# Substitutions in a nanobody directed at an immunity protein 63 domain

The target was an immunity protein 63 domain-containing protein from Streptomycetaceae, and the sequence used may represent one domain of it.

Target sequence: MALEVSPELREILREPFGGGEGNPGFSFREIEFIIADRKLLLVGVAKISYQGSDETWRIPLSFEEEDYRAALASSPRPALEWFAMVVRENVIEWWHTRRLEPNMPFPARRLA

Starting nanobody (VHH, 112 residues): EVQLVESGGGLVQAGGSLRLSCVASGITDGLDYAAWYRQPPGNERDWVATILGDSLLYADSVKGRFTVSRDNAKNTLYLQMNSLEPEDTATYYCWDMDDVIWGQGTLVTVSS

Computed backbone of the complex, before any changes:
Amino acid sequence: MALEVSPELREILREPFGGGEGNPGFSFREIEFIIADRKLLLVGVAKISYQGSDETWRIPLSFEEEDYRAALASSPRPALEWFAMVVRENVIEWWHTRRLEPNMPFPARRLA
Amino acid sequence: EVQLVESGGGLVQAGGSLRLSCVASGITDGLDYAAWYRQPPGNERDWVATILGDSLLYADSVKGRFTVSRDNAKNTLYLQMNSLEPEDTATYYCWDMDDVIWGQGTLVTVSS
Repeated sequence: MALEVSPELREILREPFGGGEGNPGFSFREIEFIIADRKLLLVGVAKISYQGSDETWRIPLSFEEEDYRAALASSPRPALEWFAMVVRENVIEWWHTRRLEPNMPFPARRLA
Repeated sequence: EVQLVESGGGLVQAGGSLRLSCVASGITDGLDYAAWYRQPPGNERDWVATILGDSLLYADSVKGRFTVSRDNAKNTLYLQMNSLEPEDTATYYCWDMDDVIWGQGTLVTVSS
């Protein structure tokens, strides 16, 4: 039986994050999950708002089983919240560096 | 503007084979990161197969029967489907991860 990502996780991740004075705001418009070969591939489309400018980026992240286990359909809400925090931290870290991060299987791409 | 058009669907008897094509127009970098999904009648969309650069990934239900490939000179993604079963009946969609765009789908019907 194939492992499934919790449907609730997509809802949690769509909540805006970041923001505040001097920091970008982020919100996911689209999120797709693929579990294969003991890895979770997350492909997210994020709107990033910073200093009056909006950008839309496609951001790929990959997670090993020790991390993505928290995202599975059987996981309790606190584990889903923890995994959502991990995803958000990776997106924020990428934004600060604008480089290929260790958890990114291929580069982020600006869509708009 | 990027557009994806699937073709090659149709009616085939169980045990048969079919090759689906997804032609991309307006794309500048080829289909290096792309996937096939399917939506069985009355059901949710399921992931089928993915190309991630040099890596090929497959859902357990299609491993050994389906092969994903691409021809970047033609901007075309392929899905070779062998040993088809009635449970493979679905509308098949291609998804381009670079531009985050879906095709309109091609219907595959497998009769027993």

The site lay mostly on the target's strands. It combined hydrophobic residues, including Ile34, Ala36, Leu41, Val43, Val45 and Leu111, with acidic Glu30 and Glu32 and basic Arg58 and Arg109, while loops supplied Asp37 and Phe106. Residues are numbered sequentially along each chain, without an antibody numbering scheme.

Every structure and binding effect described here was computed, and none was measured. Each mutant was made from, and compared with, the best design at that point, called the reference. The starting nanobody was the first reference, and all substitutions were in the binder.

Mutant 1. p.Asp99Gly was a large loss for predicted binding. Asp99, in CDR3, had formed a salt bridge with target Arg109, and the mutant could not be placed on the target with confidence. Glycine removes the charge and makes the backbone more flexible, and either change may have contributed.

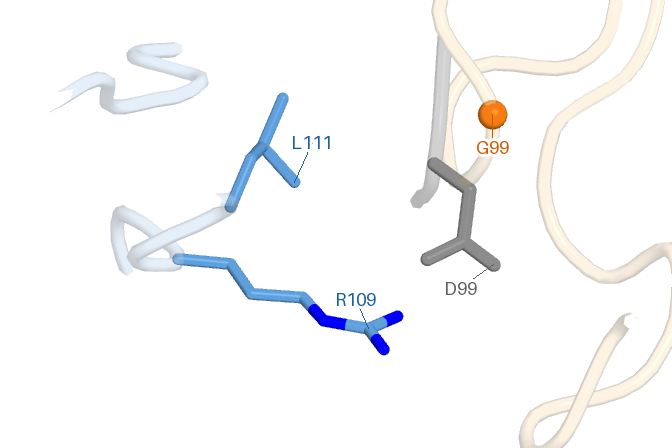
The p.Asp99Gly substitution, with the old side chain in gray, the new residue in orange and target Arg109 and Leu111 in blue. The close-ups each come from a single predicted structure, whose polar contacts are dashed; some don't hold up in repeat predictions, and the text doesn't count them.

Mutant 2. For p.Met97Ile, the computed binding verdict was strongly unfavorable. Met97 of CDR3 had rested against target Leu41 and made a backbone hydrogen bond to target Arg58. No reliable complex emerged with isoleucine, whose branching close to the backbone may have fitted less well than flexible methionine.

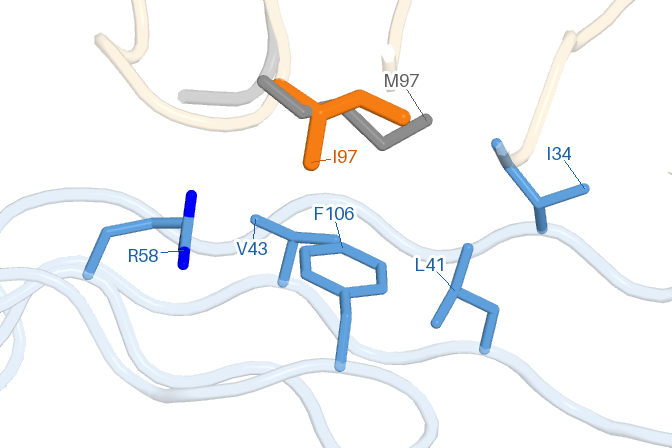
The p.Met97Ile mutant laid onto the reference pose, with target Ile34, Leu41, Val43, Arg58 and Phe106.

Mutant 3. p.Asp98Glu was worth a look, because it severely impaired modelled binding. Asp98 of CDR3 had engaged target Arg58 through a salt bridge, and target Arg109 through packing and a backbone hydrogen bond. Glutamate kept the charge, yet the binding mode became uncertain, suggesting that side-chain length mattered.

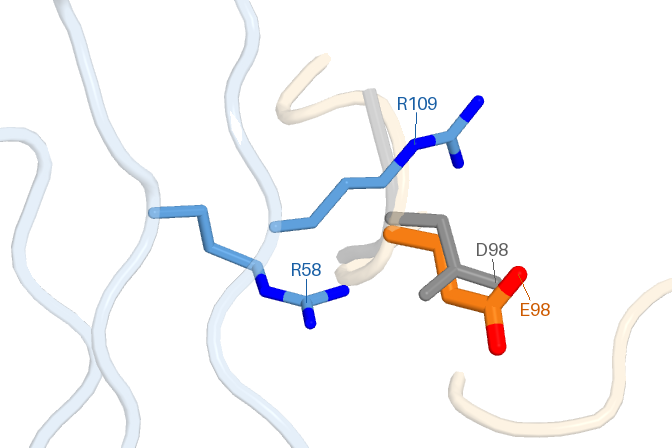
Close-up of p.Asp98Glu with target Arg58 and Arg109.

Mutant 4. Following p.Asp99Leu, the nanobody was expected to bind much less tightly. Leucine resembles aspartate in shape but cannot form its salt bridge with target Arg109, and the model settled on no dependable pose. A purely nonpolar group was perhaps a poor neighbor for the arginine.

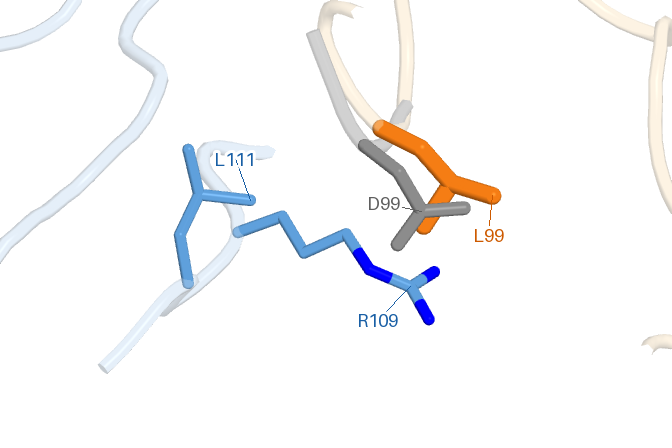
Close-up of p.Asp99Leu with target Arg109 and Leu111.

Mutant 5. p.Tyr33Phe was a major loss for computed binding. Tyr33, in CDR1, had packed against target Phe106. Although phenylalanine retained the ring, the mutant's placement was unreliable. The hydroxyl had no identified partner on the target, so the contacts did not explain the result.

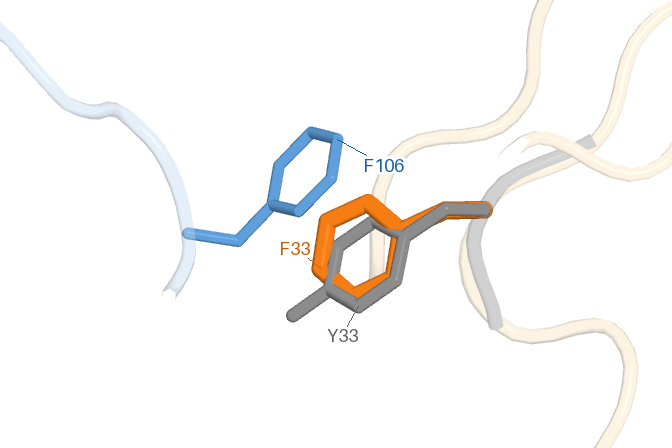
The p.Tyr33Phe mutant superimposed on the reference pose, with target Phe106.

Mutant 6. With p.Asp99Ser, the predicted verdict on binding was unfavorable, though less so than with glycine or leucine. The charge that had paired with target Arg109 was gone, and the pose was again in doubt. Serine's polar hydroxyl may have made it a more tolerable replacement.

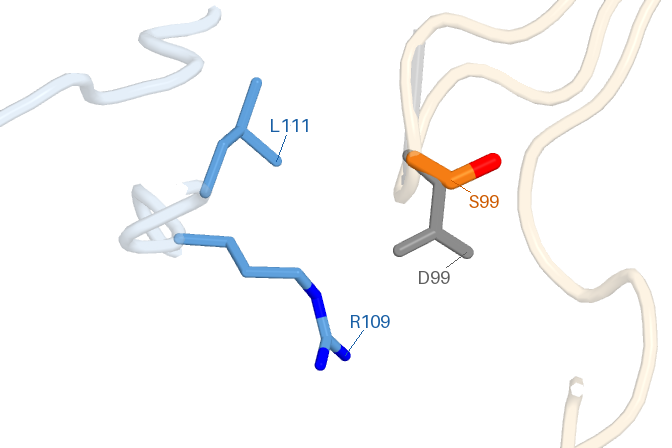
Close-up of p.Asp99Ser with target Arg109 and Leu111.

Mutant 7. p.Val100Leu merited attention because it sharply weakened predicted binding. Val100 of CDR3 had nestled against target Val45, Arg58 and Leu111, whereas leucine yielded no trustworthy arrangement. Both residues are hydrophobic, so leucine's particular shape was a likelier cause than its chemistry.

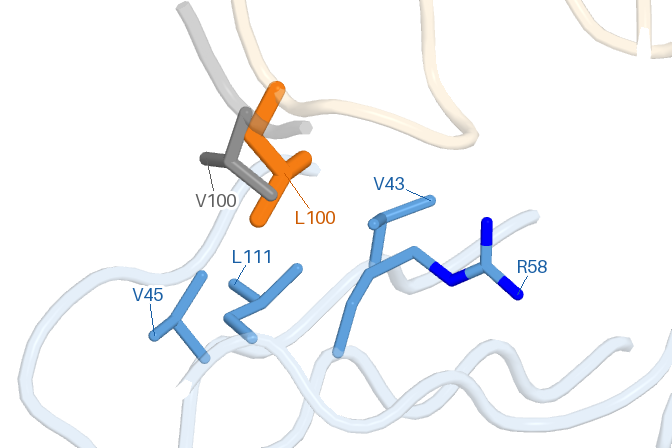
Close-up of p.Val100Leu with target Val43, Val45, Arg58 and Leu111.

Mutant 8. After p.Tyr33Trp, the nanobody was predicted to hold the target far more weakly. Tyrosine's contact with target Phe106 gave way to a poorly defined complex. Taken with the phenylalanine result, this suggested that aromatic character alone was insufficient at this position.

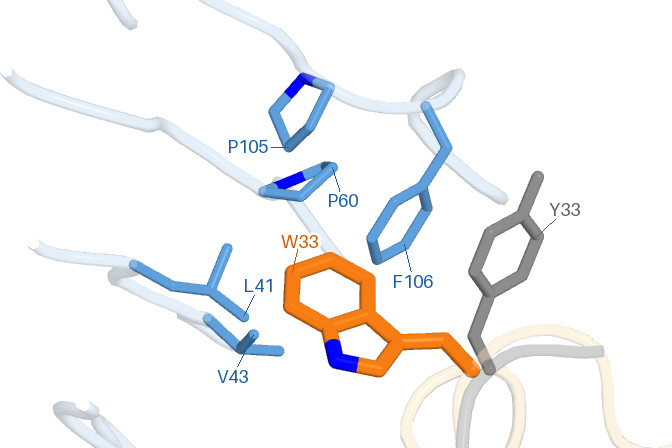
The p.Tyr33Trp mutant laid onto the reference pose, with target Leu41, Val43, Pro60, Pro105 and Phe106.

Mutant 9. p.Asp98Gln was a heavy loss for modelled binding. Glutamine is longer than aspartate and lacks the charge that had paired with target Arg58, and no convincing pose was found. Since glutamate had also fared badly, the loss could not be assigned to charge alone.

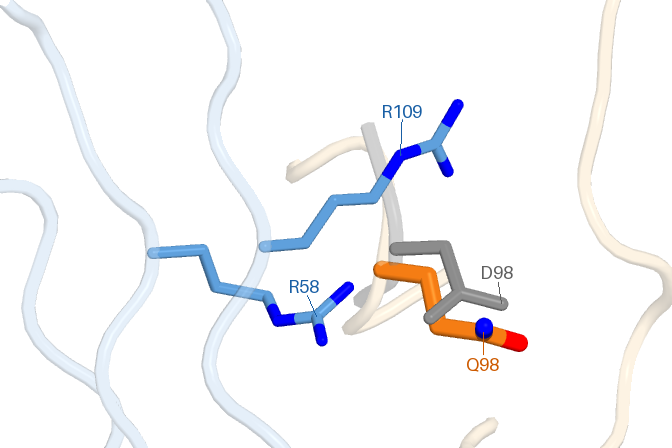
Close-up of p.Asp98Gln with target Arg58 and Arg109.

Mutant 10. For p.Leu52Asn, the binding prediction was highly unfavorable. Leu52 of CDR2 had made a hydrophobic contact with target Leu41, and the mutant's position on the target was unresolved. A polar amide probably suited that nonpolar neighbor less well.

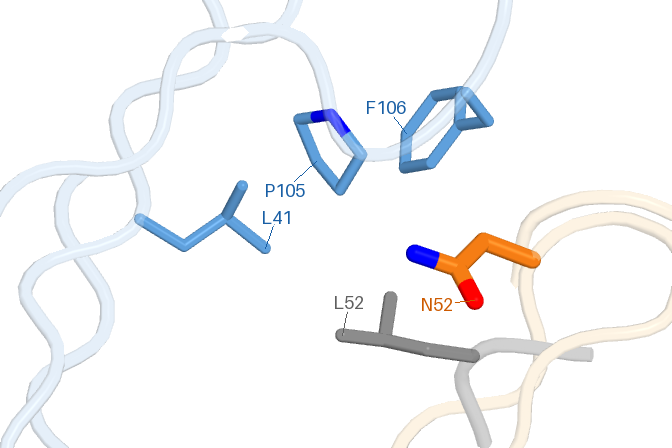
Close-up of p.Leu52Asn with target Leu41, Pro105 and Phe106.

Mutant 11. p.Leu57Val was of interest because it greatly reduced computed binding. Leu57, also in CDR2, had leaned on target Ala36. Shorter, beta-branched valine may have altered the local packing or backbone, but the modelled complex was too uncertain to tell.

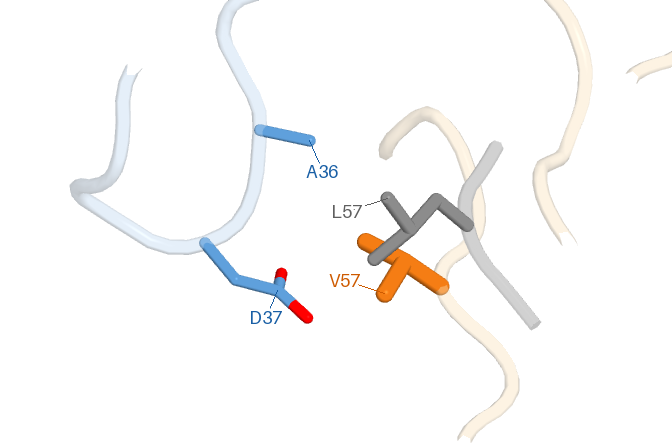
Close-up of p.Leu57Val with target Ala36 and Asp37.

Mutant 12. Following p.Asp98Pro, binding was expected to be far weaker. Proline has no carboxylate to pair with target Arg58, and its ring constrains a backbone that had been hydrogen-bonded to target Arg109. Either change could account for the absence of a credible pose.

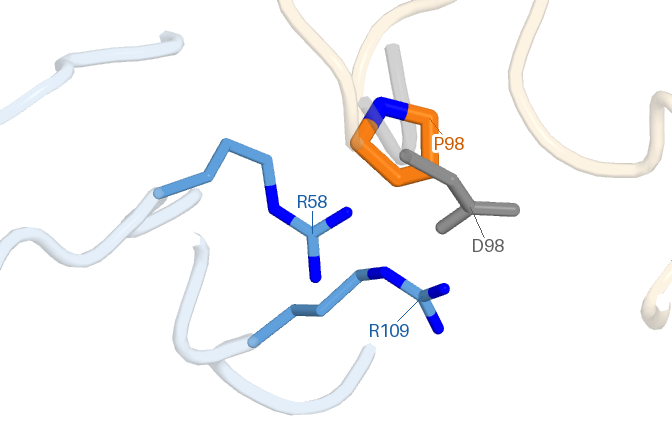
The p.Asp98Pro mutant superimposed on the reference pose, with target Arg58 and Arg109.

Mutant 13. p.Tyr33Ala was a large loss for predicted binding. Alanine removed the ring that had met target Phe106, and no secure binding mode remained. With phenylalanine and tryptophan also disfavored, the position seemed to need tyrosine's combination of size and polarity.

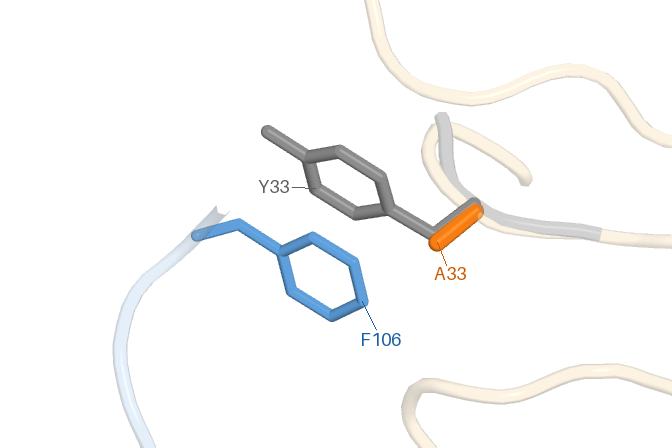
The p.Tyr33Ala mutant laid onto the reference pose, with target Phe106.

Mutant 14. On p.Trp95Tyr, the modelled binding verdict was strongly unfavorable. Trp95 of CDR3 had lain against target Glu32 and Val43. The tyrosine mutant could not be positioned reliably, possibly because its smaller ring covered that surface less well. The starting nanobody was still the reference.

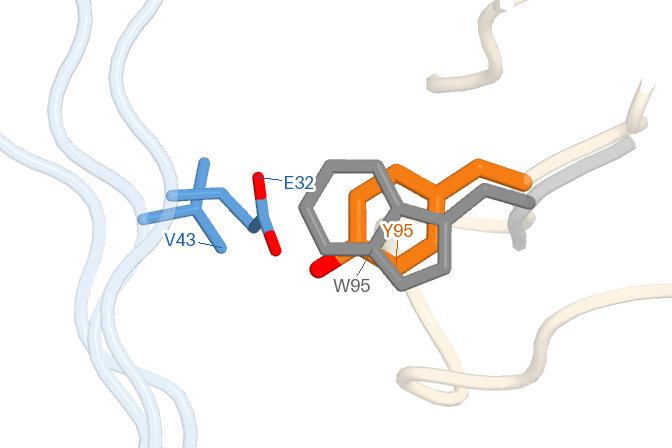
Close-up of p.Trp95Tyr with target Glu32 and Val43.

Mutant 15. p.Ser55Glu was worth a look, because it improved predicted binding. Ser55 of CDR2 had made no consistent contact with the target, and the new glutamate lay near target Asp37. Like charges ordinarily repel, so this did not explain the gain. The mutant became the reference.

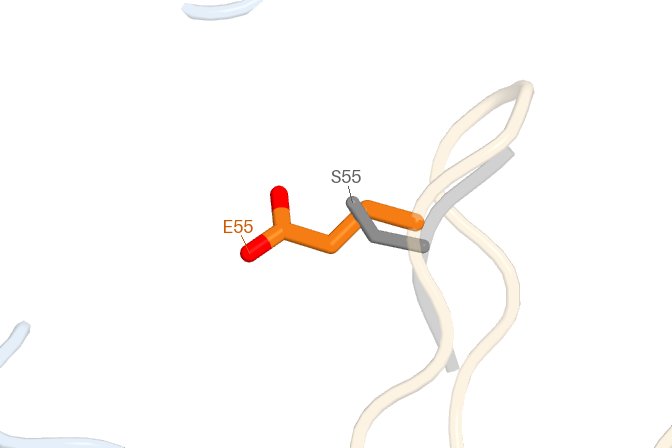
Close-up of p.Ser55Glu, with no target residue near enough to be drawn.

Mutant 16. Following p.Asp98Glu, now on the Glu55 background, the nanobody was predicted to bind much less tightly. Aspartate's salt bridge to target Arg58 and backbone hydrogen bond to target Arg109 were replaced by a salt bridge to Arg109. Elsewhere, binder Glu55 gained a salt bridge to target Lys39, and binder Leu52 lost contact with target Leu41. The new ion pairs apparently did not compensate for the lost arrangement, and Asp98 was retained.

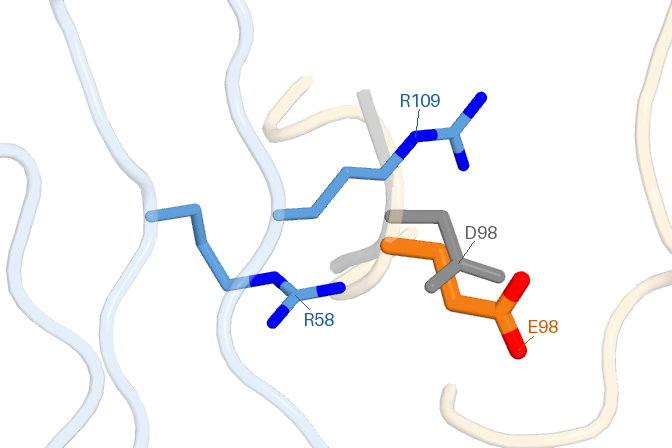
Close-up of p.Asp98Glu alongside target Arg58 and Arg109.

Mutant 17. p.Val100Tyr was a gain for computed binding. Where valine had touched target Val45, Arg58 and Leu111, tyrosine lay against target Glu30, Val43 and Val45. Its flat ring and polar tip may have suited a hydrophobic surface with an acidic edge in a way that leucine could not. Tyr100 joined Glu55 in the reference.

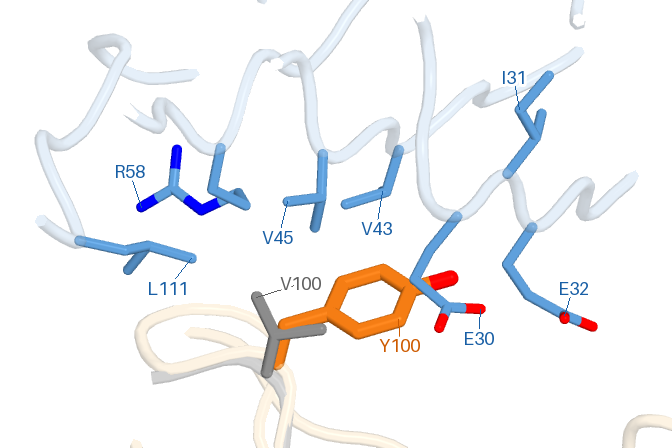
Close-up of p.Val100Tyr with target Glu30, Ile31, Glu32, Val43, Val45, Arg58 and Leu111.

Mutant 18. For p.Thr50Ile, the predicted binding verdict was favorable. Thr50 of CDR2 had only grazed target Ile34, whereas isoleucine packed against it, plausibly because a larger, nonpolar side chain matched that residue better. Binder Tyr100 also gained contact with target Glu32, while binder Leu57 lost its packing against target Ala36 and Asp37. Ile50 was carried into the reference.

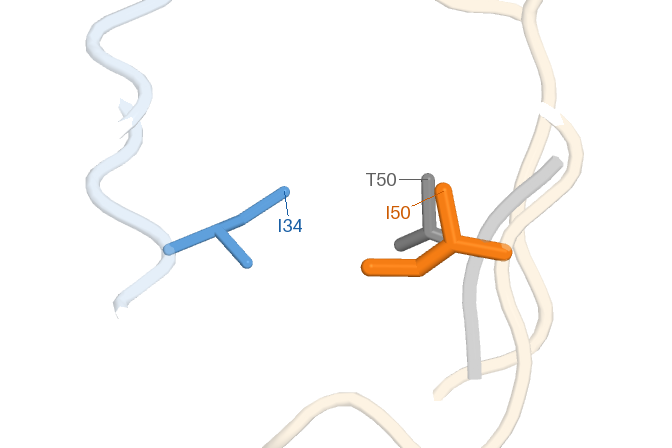
Close-up of p.Thr50Ile with target Ile34.

Mutant 19. p.Asp99His merited attention because it left modelled binding about the same. Histidine packed against target Arg109 in place of aspartate's salt bridge, and binder Asp98 picked up a salt bridge to that arginine. These contacts may have compensated, although the reference had also changed since the earlier substitutions at position 99 and might have become more tolerant. Asp99 was kept.

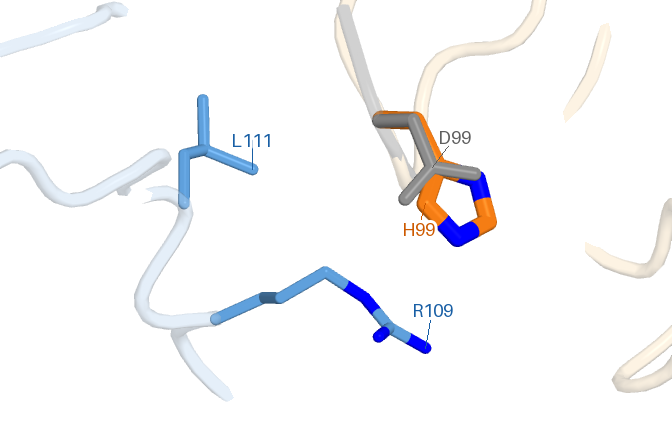
Close-up of p.Asp99His with target Arg109 and Leu111.

The best design overall was mutant 18, p.Thr50Ile/p.Ser55Glu/p.Val100Tyr relative to the start. Its predicted binding was far better than that of the starting nanobody, and its interface was modelled with confidence.

Final sequence: EVQLVESGGGLVQAGGSLRLSCVASGITDGLDYAAWYRQPPGNERDWVAIILGDELLYADSVKGRFTVSRDNAKNTLYLQMNSLEPEDTATYYCWDMDDYIWGQGTLVTVSS

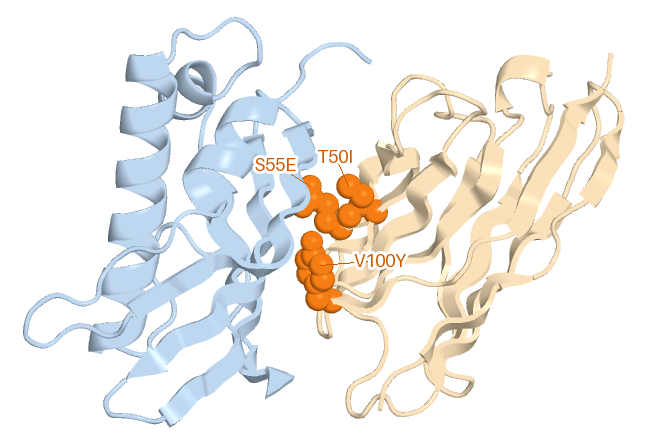
The whole final complex, with the target in pale blue, the binder in pale orange and the side chains from p.Thr50Ile/p.Ser55Glu/p.Val100Tyr as orange spheres.

The predictions favored a binder whose CDR3 carried much of the interface, covering the target's hydrophobic strand surface while pairing with its arginines. They favored tryptophan at 95 against target Glu32 and Val43, methionine at 97 against target Leu41 and Phe106, and tyrosine at 100 across target Glu30, Glu32, Val43, Val45 and Arg58. Position 98 called for a short acidic side chain to pair with target Arg58, with backbone hydrogen bonds from this stretch reaching both arginines. At 99, either aspartate or histidine served beside target Arg109 in the final background.

Outside CDR3, the predictions favored tyrosine at 33 against target Phe106, hydrophobic isoleucine at 50 against target Ile34 and, for unclear reasons, glutamate at 55. Binder Asp29 paired with target Arg109, framework Tyr37 hydrogen-bonded to target Glu32, and framework Trp47 covered target Ile34 and Ala36, but these positions were never varied. Leucine was preferred to asparagine at 52 and to valine at 57 in the starting design, although neither leucine was among the final contacts.

The predictions argued against lengthening Asp98 or replacing it with proline, and against glycine, leucine or serine at 99. They also warned against assuming that similar residues were interchangeable: phenylalanine or tryptophan at 33, tyrosine at 95, isoleucine at 97 and leucine at 100 each preserved the broad chemistry of the starting residue, yet each cost a great deal of predicted binding.